# Interface mutations in an antibody Fv against a tetracycline repressor-like protein

The target is a tetracycline repressor-like C-terminal group 31 domain-containing protein from Micromonosporaceae.

Target sequence: MLDRWLSTGRARTLARYACLLEAVHRPELRPILDHGTVLRVQARDLLARAGAPDPRRQGDQFVAFVDGLLFDRLVGAGALSAPPAGSAESRADLRSAVRTLLRAFTGG

Starting Fv: VH: QVQLVQSGAEVKKPGSSVKVSCKASGGDSDFYVFHWVRQAPGQGLEWMGGIILILGTTDYNQRFKGRVTITADESTSTAYMELSSLRSEDTAVYYCARQDFDLPPPELKEYWGQGTLVTVSS VL: DIVMTQTPLSLSVTPGQPASISCRSSQSVVDSDGNALLHWYLQKPGQSPQLLIYFLSNRASGVPDRFSGSGSGTDFTLKISRVEAEDVGVYYCMQSLGGLMTFGQGTKLEIK

The predicted pose of the binder on its target:
């Protein structure tokens, strides 16, 4: 559930993004980047099943867009304007965003 | 966590149709896929098709070519599988399974219903 | 269409001993990045199937570390380092490349 990244998992999510930025300079942080492999394979499989024309690339893009959304909600303009993390409104908003992304990749 | 409860056993005549339901309770994943898998007596597992609930998009095993229809009701978290033009070879236990895409940590979570016996006999 | 072939079809093992099950696909089930969409299931007697290993080598939640998956291309192996009585049942490999799911014919594991 994406909302958990913003609520109960907020500190861990912020630490993850800080480590991703630092990994540019510190190769010992590389294993943290590898945490995304299972997620990317899952996203590629989902996009293939949904009929996306290029599921490998579009699955990777889907994950990147979700990360961008989470980053914006934690530290960007979304932190000020989006529904409160943990709320029913936040969960509904994130589900709507995911639906929009999947439709965009599958021509629906 | 997530529990899948399927509709009860059915006895059908050749040429008729059967519709099996699978209701999910619990869990709060943002998106998931339902699959239908059958198992004839003494035989292995055979995938019939699946549905991406949030999109309603279906994918089918070509072996069933037009005989299977998979639908879902997002508001009740229930998936349905209808198999038409039944034959004696369709006698099997029909399972539903649900794959949840869960974060974090990323892992594949998969849940199975108890199975529904469908018997096709004259 | 992809055919998944398991060997052996039946296996009898003394408790505490290792076991190995092979699965061969008629076509590659590995994507262009080297990820194998190859999974293993266990169906215990009288139960529904349960996911054991996904994406070649990832253990599902609650699966003991005595289970491991490996392989490449078209040849895959499930290993159990020390078989226990609770491991009896039928093991299936399954491929999901391209969204189509194909199961192997199953391997029945029994305790000697």
């Amino acid at each position: 559930m994406l909302d958990r990244w913003l609520s109960t998992g907020r500190a861990r999510t912020l630490a993850r993004y800080a480590c991703l930025l630092e990994a540019v300079h510190r190769p010992e942080l590389r294993p943290i980047l590898d945490h995304g492999t299972v997620l990317r394979v899952q996203a590629r499989d989902l996009l293939a099943r949904a009929g996306a024309p290029d599921p490998r690339r579009q699955g990777d893009q889907f994950v990147a867009f979700v990360d961008g959304l989470l980053f914006d909600r934690l530290v960007g303009a979304g932190a000020l304007s989006a529904p409160p993390a943990g709320s029913a409104e936040s969960r509904a908003d994130l589900r709507s965003a995911v639906r929009t992304l999947l439709r965009a990749f599958t021509g629906g | 966590q997530v529990q899948l409860v399927q509709s009860g056993a059915e006895v059908k005549k050749p040429g008729s149709s059967v519709k099996v339901s699978c209701k999910a309770s619990g869990g709060d994943s943002d998106f998931y896929v339902f699959h239908w898998v059958r198992q004839a007596p003494g035989q292995g597992l055979e995938w019939m098709g699946g549905i991406i609930l949030i999109l309603g998009t279906t994918d089918y095993n070509q072996r069933f070519k037009g005989r299977v229809t998979i639908t879902a009701d997002e508001s009740t978290s229930t998936a349905y599988m209808e198999l038409s033009s039944l034959r004696s070879e369709d006698t099997a236990v029909y399972y539903c399974a649900r794959q949840d895409f869960d974060l974090p940590p990323p892992e594949l979570k998969e849940y199975w219903g108890q199975g529904t016996l469908v018997t096709v006999s004259s | 269409d992809i055919v998944m072939t398991q060997t052996p079809l039946s296996l009898s093992v003394t408790p505490g001993q290792p076991a190995s099950i092979s699965c061969r696909s008629s076509q590659s089930v590995v994507d262009s990045d080297g990820n194998a969409l190859l999974h293993w299931y266990l169906q215990k007697p009288g139960q529904s199937p349960q996911l054991l290993i996904y994406f070649l080598s990832n253990r599902a939640s609650g699966v003991p570390d005595r289970f491991s998956g490996s392989g490449s291309g078209t040849d895959f192996t499930l290993k159990i380092s020390r078989v226990e009585a609770e491991d009896v049942g039928v093991y299936y490999c399954m491929q999901s490349l391209g969204g189509l799911m194909t199961f192997g014919q199953g391997t029945k594991l029994e305790i000697k």

Heavy- and light-chain residues carry the prefixes H: and L:, and target residues have none. Numbering is sequential along each chain. All structures and binding effects here are computed predictions, not experimental observations.

The site is largely helical. The heavy chain covers a hydrophobic surface that includes Trp5, Leu46, Phe62 and Val98, while the light chain lies over Val38 and Val41. Arginines, among them Arg4, Arg44, Arg49, Arg56 and Arg99, border these surfaces. Each variant is compared with the baseline, the best design up to that point.

## The basic rim and hydrophobic centre

L:Asp31Arg reverses the charge of a CDR-L1 residue that forms a salt bridge with Arg44. The prediction is greatly impaired binding, and the starting design remains the baseline. The variant cannot be placed reliably on the target, so its contacts are unknown, but repulsion from Arg44 is a plausible cause.

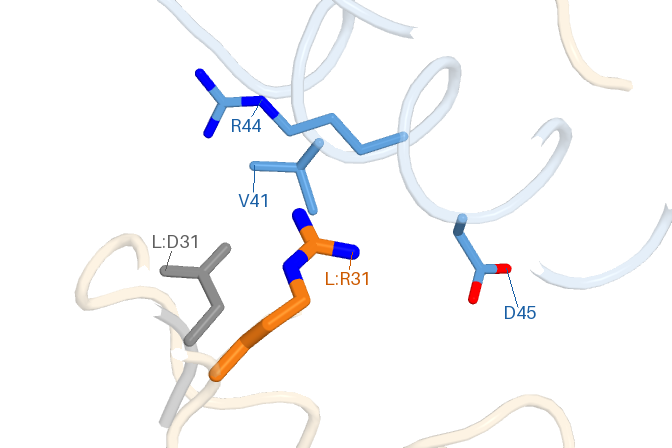
L:Asp31Arg near Val41, Arg44 and Asp45, with the old side chain in gray, the new one in orange and target residues in blue. These views use one predicted model apiece and draw its polar contacts as dashes; some don't hold up in repeat predictions, and the text doesn't count them.

H:Pro105Ile replaces a CDR-H3 proline that has no persistent target contact. The computed binding outlook is positive, and the mutation is carried forward. H:Ile105 packs against Trp5, H:Leu103 moves from Trp5 to Phe62, and H:Pro104 reaches Leu70, while H:Phe31 loses Leu46. Added nonpolar surface and a less constrained backbone may both help the loop settle.

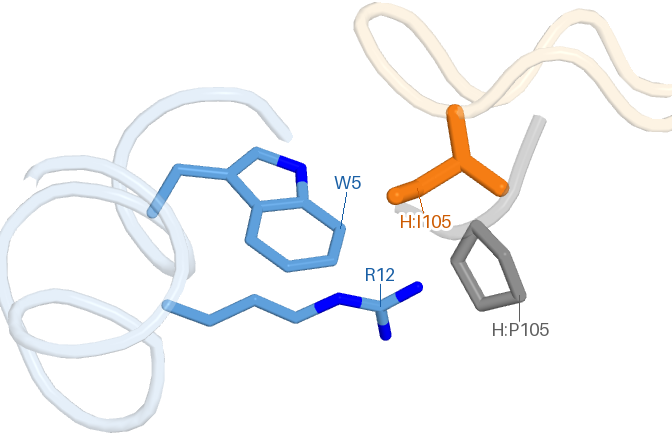
H:Pro105Ile with Trp5 and Arg12.

H:Phe31Trp enlarges a CDR-H1 side chain that now rests against Leu2, Phe62 and Val98. Predicted binding strength is lower than for the baseline, so phenylalanine stays. Tryptophan keeps Phe62 and Val98 and exchanges Leu2 for Leu46. Its partners are still hydrophobic, which suggests that the difficulty lies in accommodating the bulky indole.

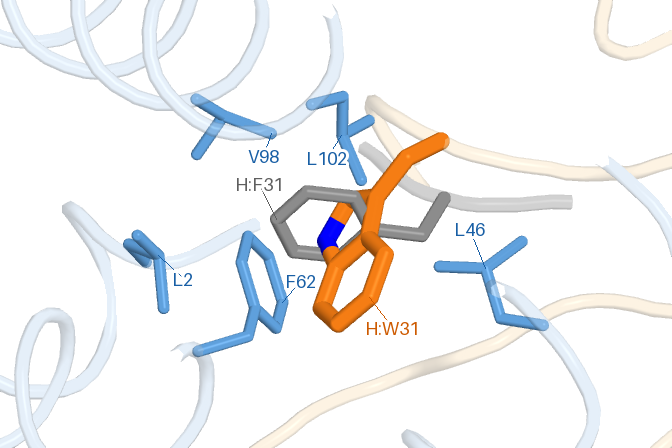
H:Phe31Trp among Leu2, Leu46, Phe62 and Val98.

H:Asp28Met removes a CDR-H1 carboxylate from a residue lying against Met1. The variant is predicted to be a much worse binder and is set aside. No dependable arrangement of the complex emerges. The aspartate pairs with Arg4 in the starting design, so negative charge may matter near the target's N-terminal end.

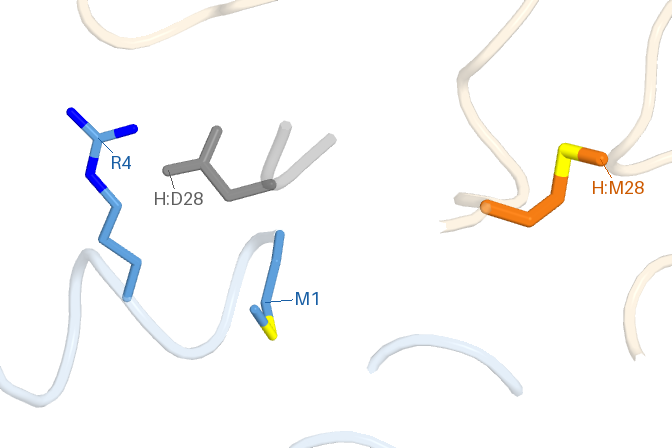
H:Asp28Met laid onto the earlier design's pose, with Met1 and Arg4.

## The Val38 to Ala50 helix and its surroundings

L:Phe55Val shrinks a CDR-L2 residue that contacts Val41 and Gln42. Modelled binding is essentially unaltered, and the baseline stands. Valine only grazes Val41, and the backbone hydrogen bond from H:Glu107 to Gln42 disappears. New packing of L:Tyr54 against Val38 and of H:Leu103 against Val66 may offset these losses.

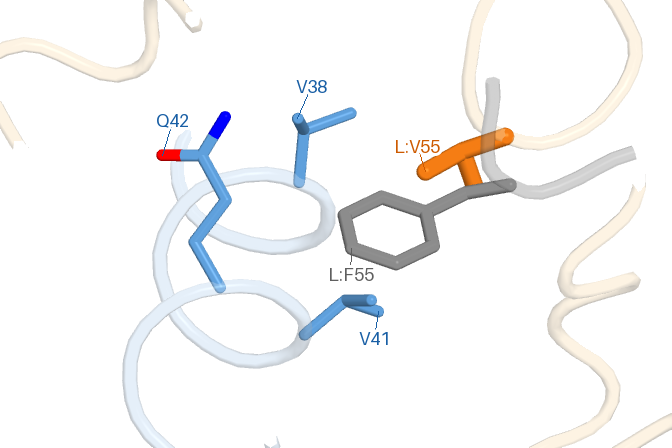
L:Phe55Val beside Val38, Val41 and Gln42.

H:Thr57Leu puts a larger, nonpolar side chain at a CDR-H2 position facing Ala50. The predicted outlook for binding is negative, and threonine is retained. Leucine still meets Ala50 but finds no new partner, and the H:Glu107 hydrogen bond to Gln42 is lost. The extra bulk may shift the Fv, although the contacts alone do not explain the decline.

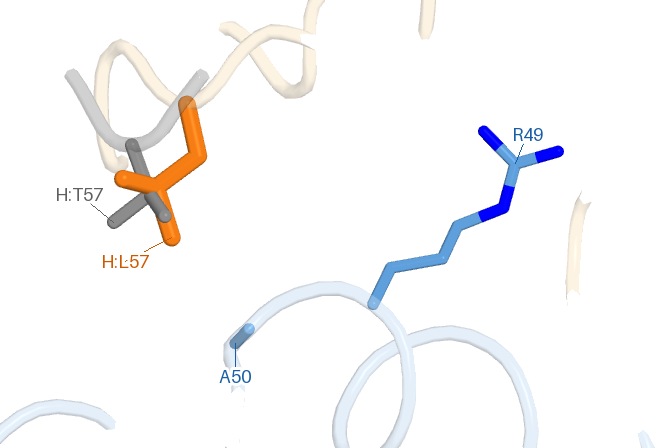
H:Thr57Leu next to Arg49 and Ala50.

L:Leu97Asp introduces a charge at a CDR-L3 position with no consistent target contact. Computed binding strength seems level with the baseline, which is kept. Aspartate does not engage the target either, and is presumably too far from the arginines to benefit from them.

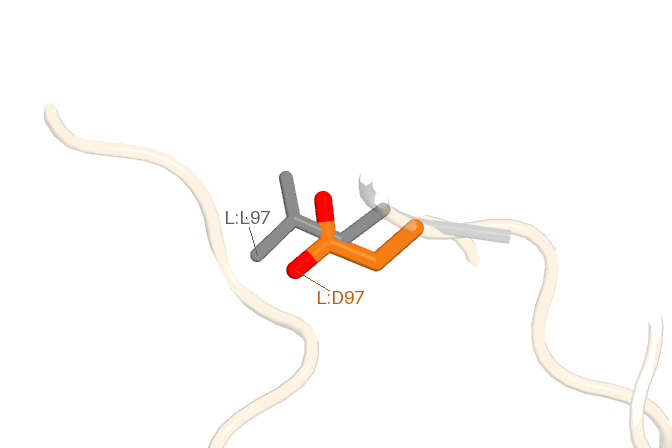
L:Leu97Asp, with no target residue close enough to be drawn.

## The Phe62 and Trp5 surfaces and the Arg44 rim

H:Phe31Ile substitutes a branched aliphatic side chain for the ring that touches Leu2, Phe62 and Val98. The variant is expected to be a better binder and becomes the baseline. Isoleucine contacts Leu46, Phe62 and Val98. Tryptophan reaches the same partners with the opposite outcome, so the gain probably reflects how well a compact side chain fits among them.

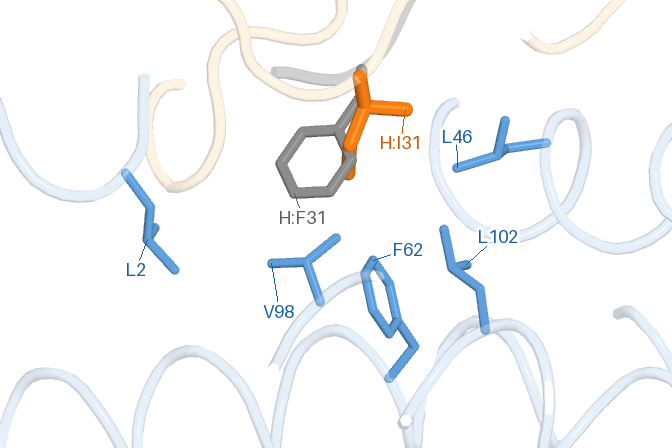
H:Phe31Ile among Leu2, Leu46, Phe62 and Val98.

L:Asp33Ile replaces the CDR-L1 aspartate that forms salt bridges with Arg44 and Arg56. The calculation indicates impaired binding, and the mutation is dropped. Isoleucine lies against both arginines but cannot pair with their charges. Elsewhere, L:Leu37 loses Val41 and H:Leu103 gains Val66. Nonpolar contact appears to be a poor substitute for the ion pairs.

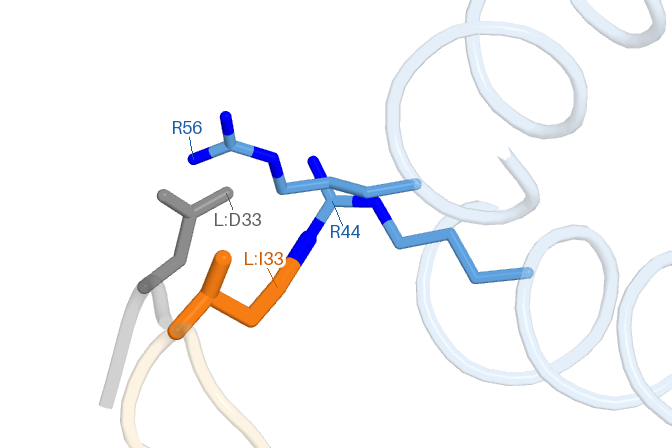
L:Asp33Ile with Arg44 and Arg56.

H:Pro104Met changes the CDR-H3 proline that sits against Trp5 and Leu70. The modelled binding outlook is favorable, and methionine joins the baseline. It keeps both partners, while neighboring H:Leu103 gives up Leu39 and gains Leu2, Val66 and Val98. H:Asp28 no longer packs against Met1, and H:Asp30 loses a salt bridge to Arg95. A more flexible loop may seat H:Leu103 deeply enough to outweigh those losses.

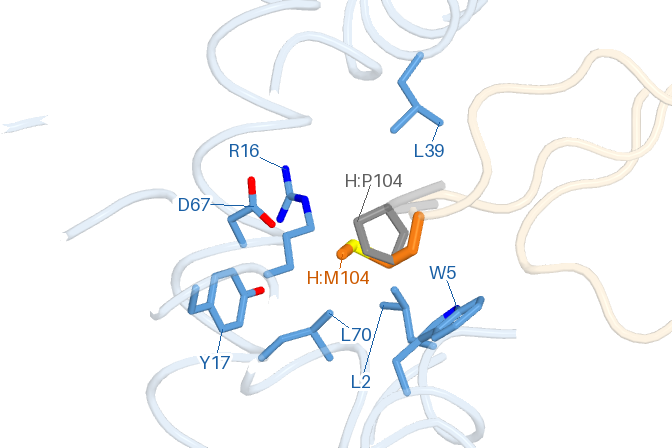
H:Pro104Met with surrounding residues including Leu2, Trp5, Leu39 and Leu70.

## The Val38 edge and the Leu46 to Leu102 patch

L:Asn58Tyr places an aromatic ring at a CDR-L2 position that only brushes Val38. Predicted binding strength is about that of the baseline, so asparagine stays. Tyrosine makes fuller contact with Val38, but this peripheral packing may bury too little surface to matter.

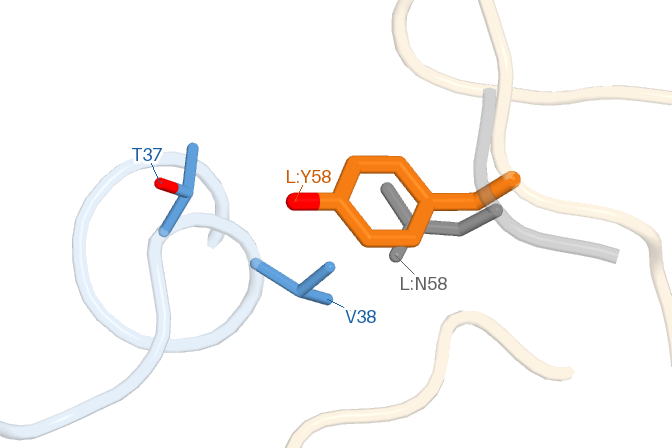
L:Asn58Tyr beside Thr37 and Val38.

H:Ile31Ser puts a small polar residue in place of the isoleucine that contacts Leu46, Phe62 and Val98. The prediction marks it as a worse binder, and isoleucine is kept. Serine retains only a glancing contact with Leu46. The H:Asp59 salt bridge to Arg49 and the H:Asp102 hydrogen bond to the Met1 backbone are also lost. Together with the other variants here, this suggests that the position needs enough hydrophobic volume to fill the space without crowding it.

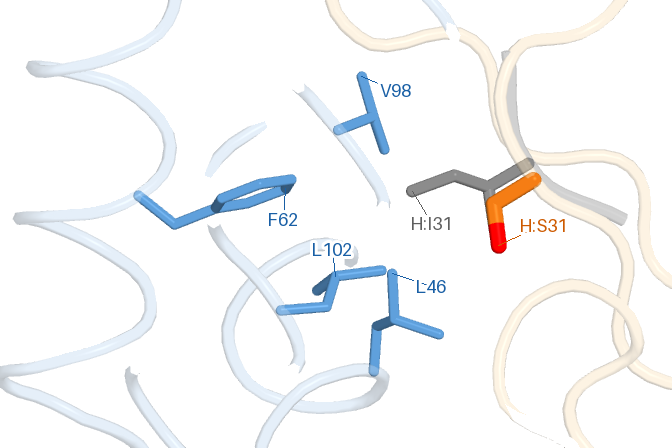
H:Ile31Ser with Leu46, Phe62, Val98 and Leu102.

H:Leu55Ile moves the branch point of a CDR-H2 side chain resting on Leu102. Binding is computed to be about the same, and the baseline is unchanged. Isoleucine keeps Leu102 and also reaches Arg99 and Arg103. Packing against flexible arginine side chains probably adds little.

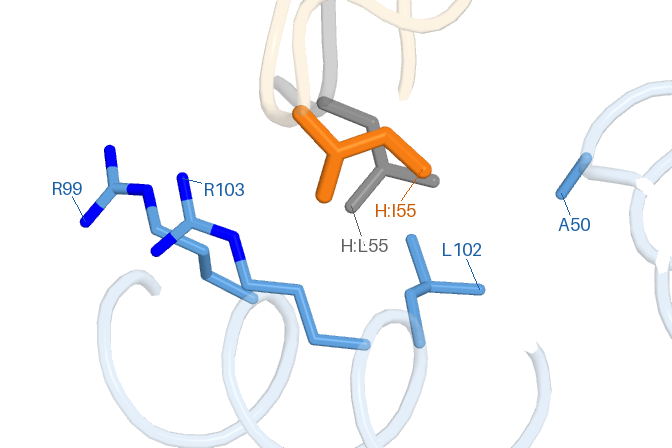
H:Leu55Ile near Arg99, Leu102 and Arg103.

## Around Val41 and Gln42

H:Leu108Phe enlarges a CDR-H3 residue in marginal contact with Gln42. The predicted binding outlook is neutral, and leucine remains. The ring packs against Gln42, but covering a polar amide is likely to offer little hydrophobic benefit.

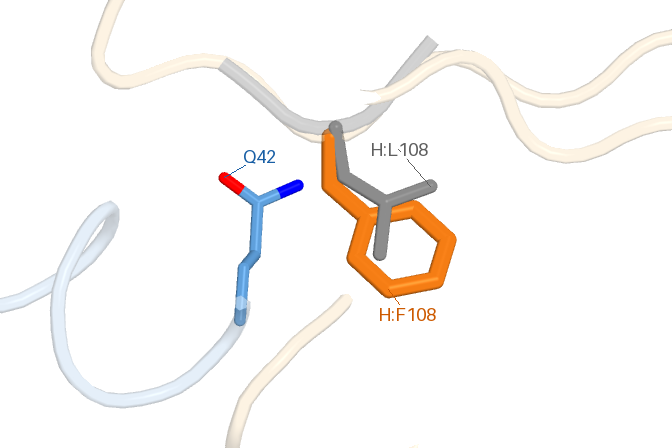
H:Leu108Phe beside Gln42.

L:Tyr54Glu exchanges a framework tyrosine lying against Val38 for an acidic residue. Modelled binding strength falls below the baseline, so the mutation is not adopted. Glutamate loses Val38 and scarcely reaches Gln42. H:Phe101 also loses Ala43 and Leu46, and the H:Glu107 hydrogen bond to Gln42 breaks. The tyrosine may both cover a nonpolar spot and support CDR-H3, roles that suit a carboxylate poorly.

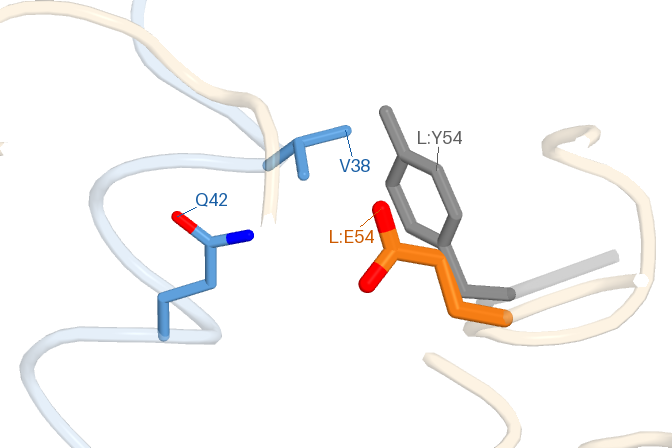
L:Tyr54Glu with Val38 and Gln42.

L:Leu37Val shortens a CDR-L1 side chain that packs against Val41. This is probably a neutral change in predicted binding, and it is not carried forward. Valine maintains only a light contact with Val41, suggesting that close packing from this position contributes little.

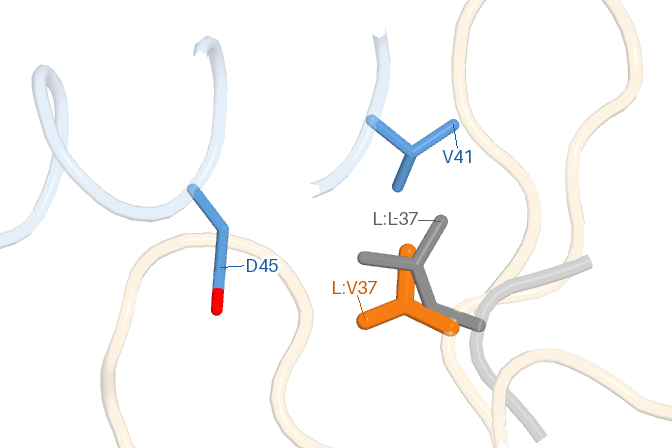
L:Leu37Val near Val41 and Asp45.

## The interface as a whole

The best design in the series combines H:Phe31Ile, H:Pro104Met and H:Pro105Ile. It is predicted to bind far better than the starting Fv, and its interface is modelled with confidence.

Final Fv: VH: QVQLVQSGAEVKKPGSSVKVSCKASGGDSDIYVFHWVRQAPGQGLEWMGGIILILGTTDYNQRFKGRVTITADESTSTAYMELSSLRSEDTAVYYCARQDFDLMIPELKEYWGQGTLVTVSS VL: DIVMTQTPLSLSVTPGQPASISCRSSQSVVDSDGNALLHWYLQKPGQSPQLLIYFLSNRASGVPDRFSGSGSGTDFTLKISRVEAEDVGVYYCMQSLGGLMTFGQGTKLEIK

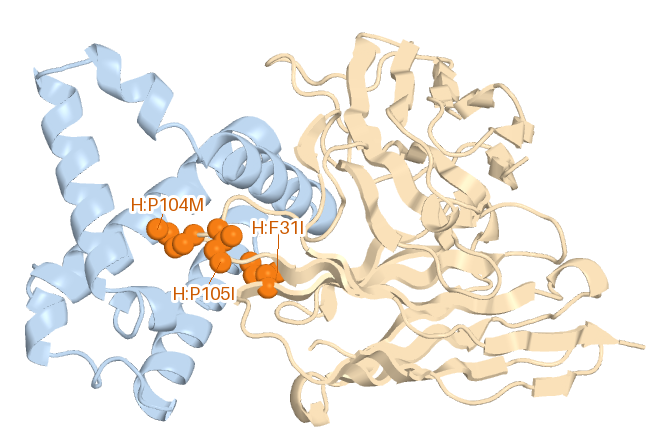
The final complex, with the target in pale blue, the Fv in pale orange and the side chains that differ from the start as orange spheres.

The predictions favor well-fitted nonpolar side chains at the centre of the site. At H:31, facing Leu46, Phe62 and Val98, isoleucine is preferred to aromatic rings or to serine. In CDR-H3, H:Met104 and H:Ile105 are preferred to prolines and cover Trp5, with methionine also meeting Leu70. Beside them, H:Leu103 reaches Leu2, Phe62, Val66 and Val98, and H:Phe101 lies along the helix from Leu39 to Leu46, although neither position is varied here.

Around this centre, the predictions favor keeping aspartate at H:28, L:31 and L:33, near the target's arginines. In the final model, H:Asp28 pairs with Arg4 and L:Asp33 with Arg44 and Arg56. The case for L:Asp31 rests on a single charge reversal, and its initial salt bridge is not seen in the final complex. Threonine at H:57 and tyrosine at L:54 are also preferred to the replacements tried.

The changes to avoid, by these predictions, are removing or reversing the rim's negative charges, overfilling or emptying the space at H:31, adding bulk against Ala50 and replacing the L:Tyr54 ring with an acid. Modest gains or losses of packing at L:37, L:55, L:58, H:55 and H:108 leave predicted binding about the same.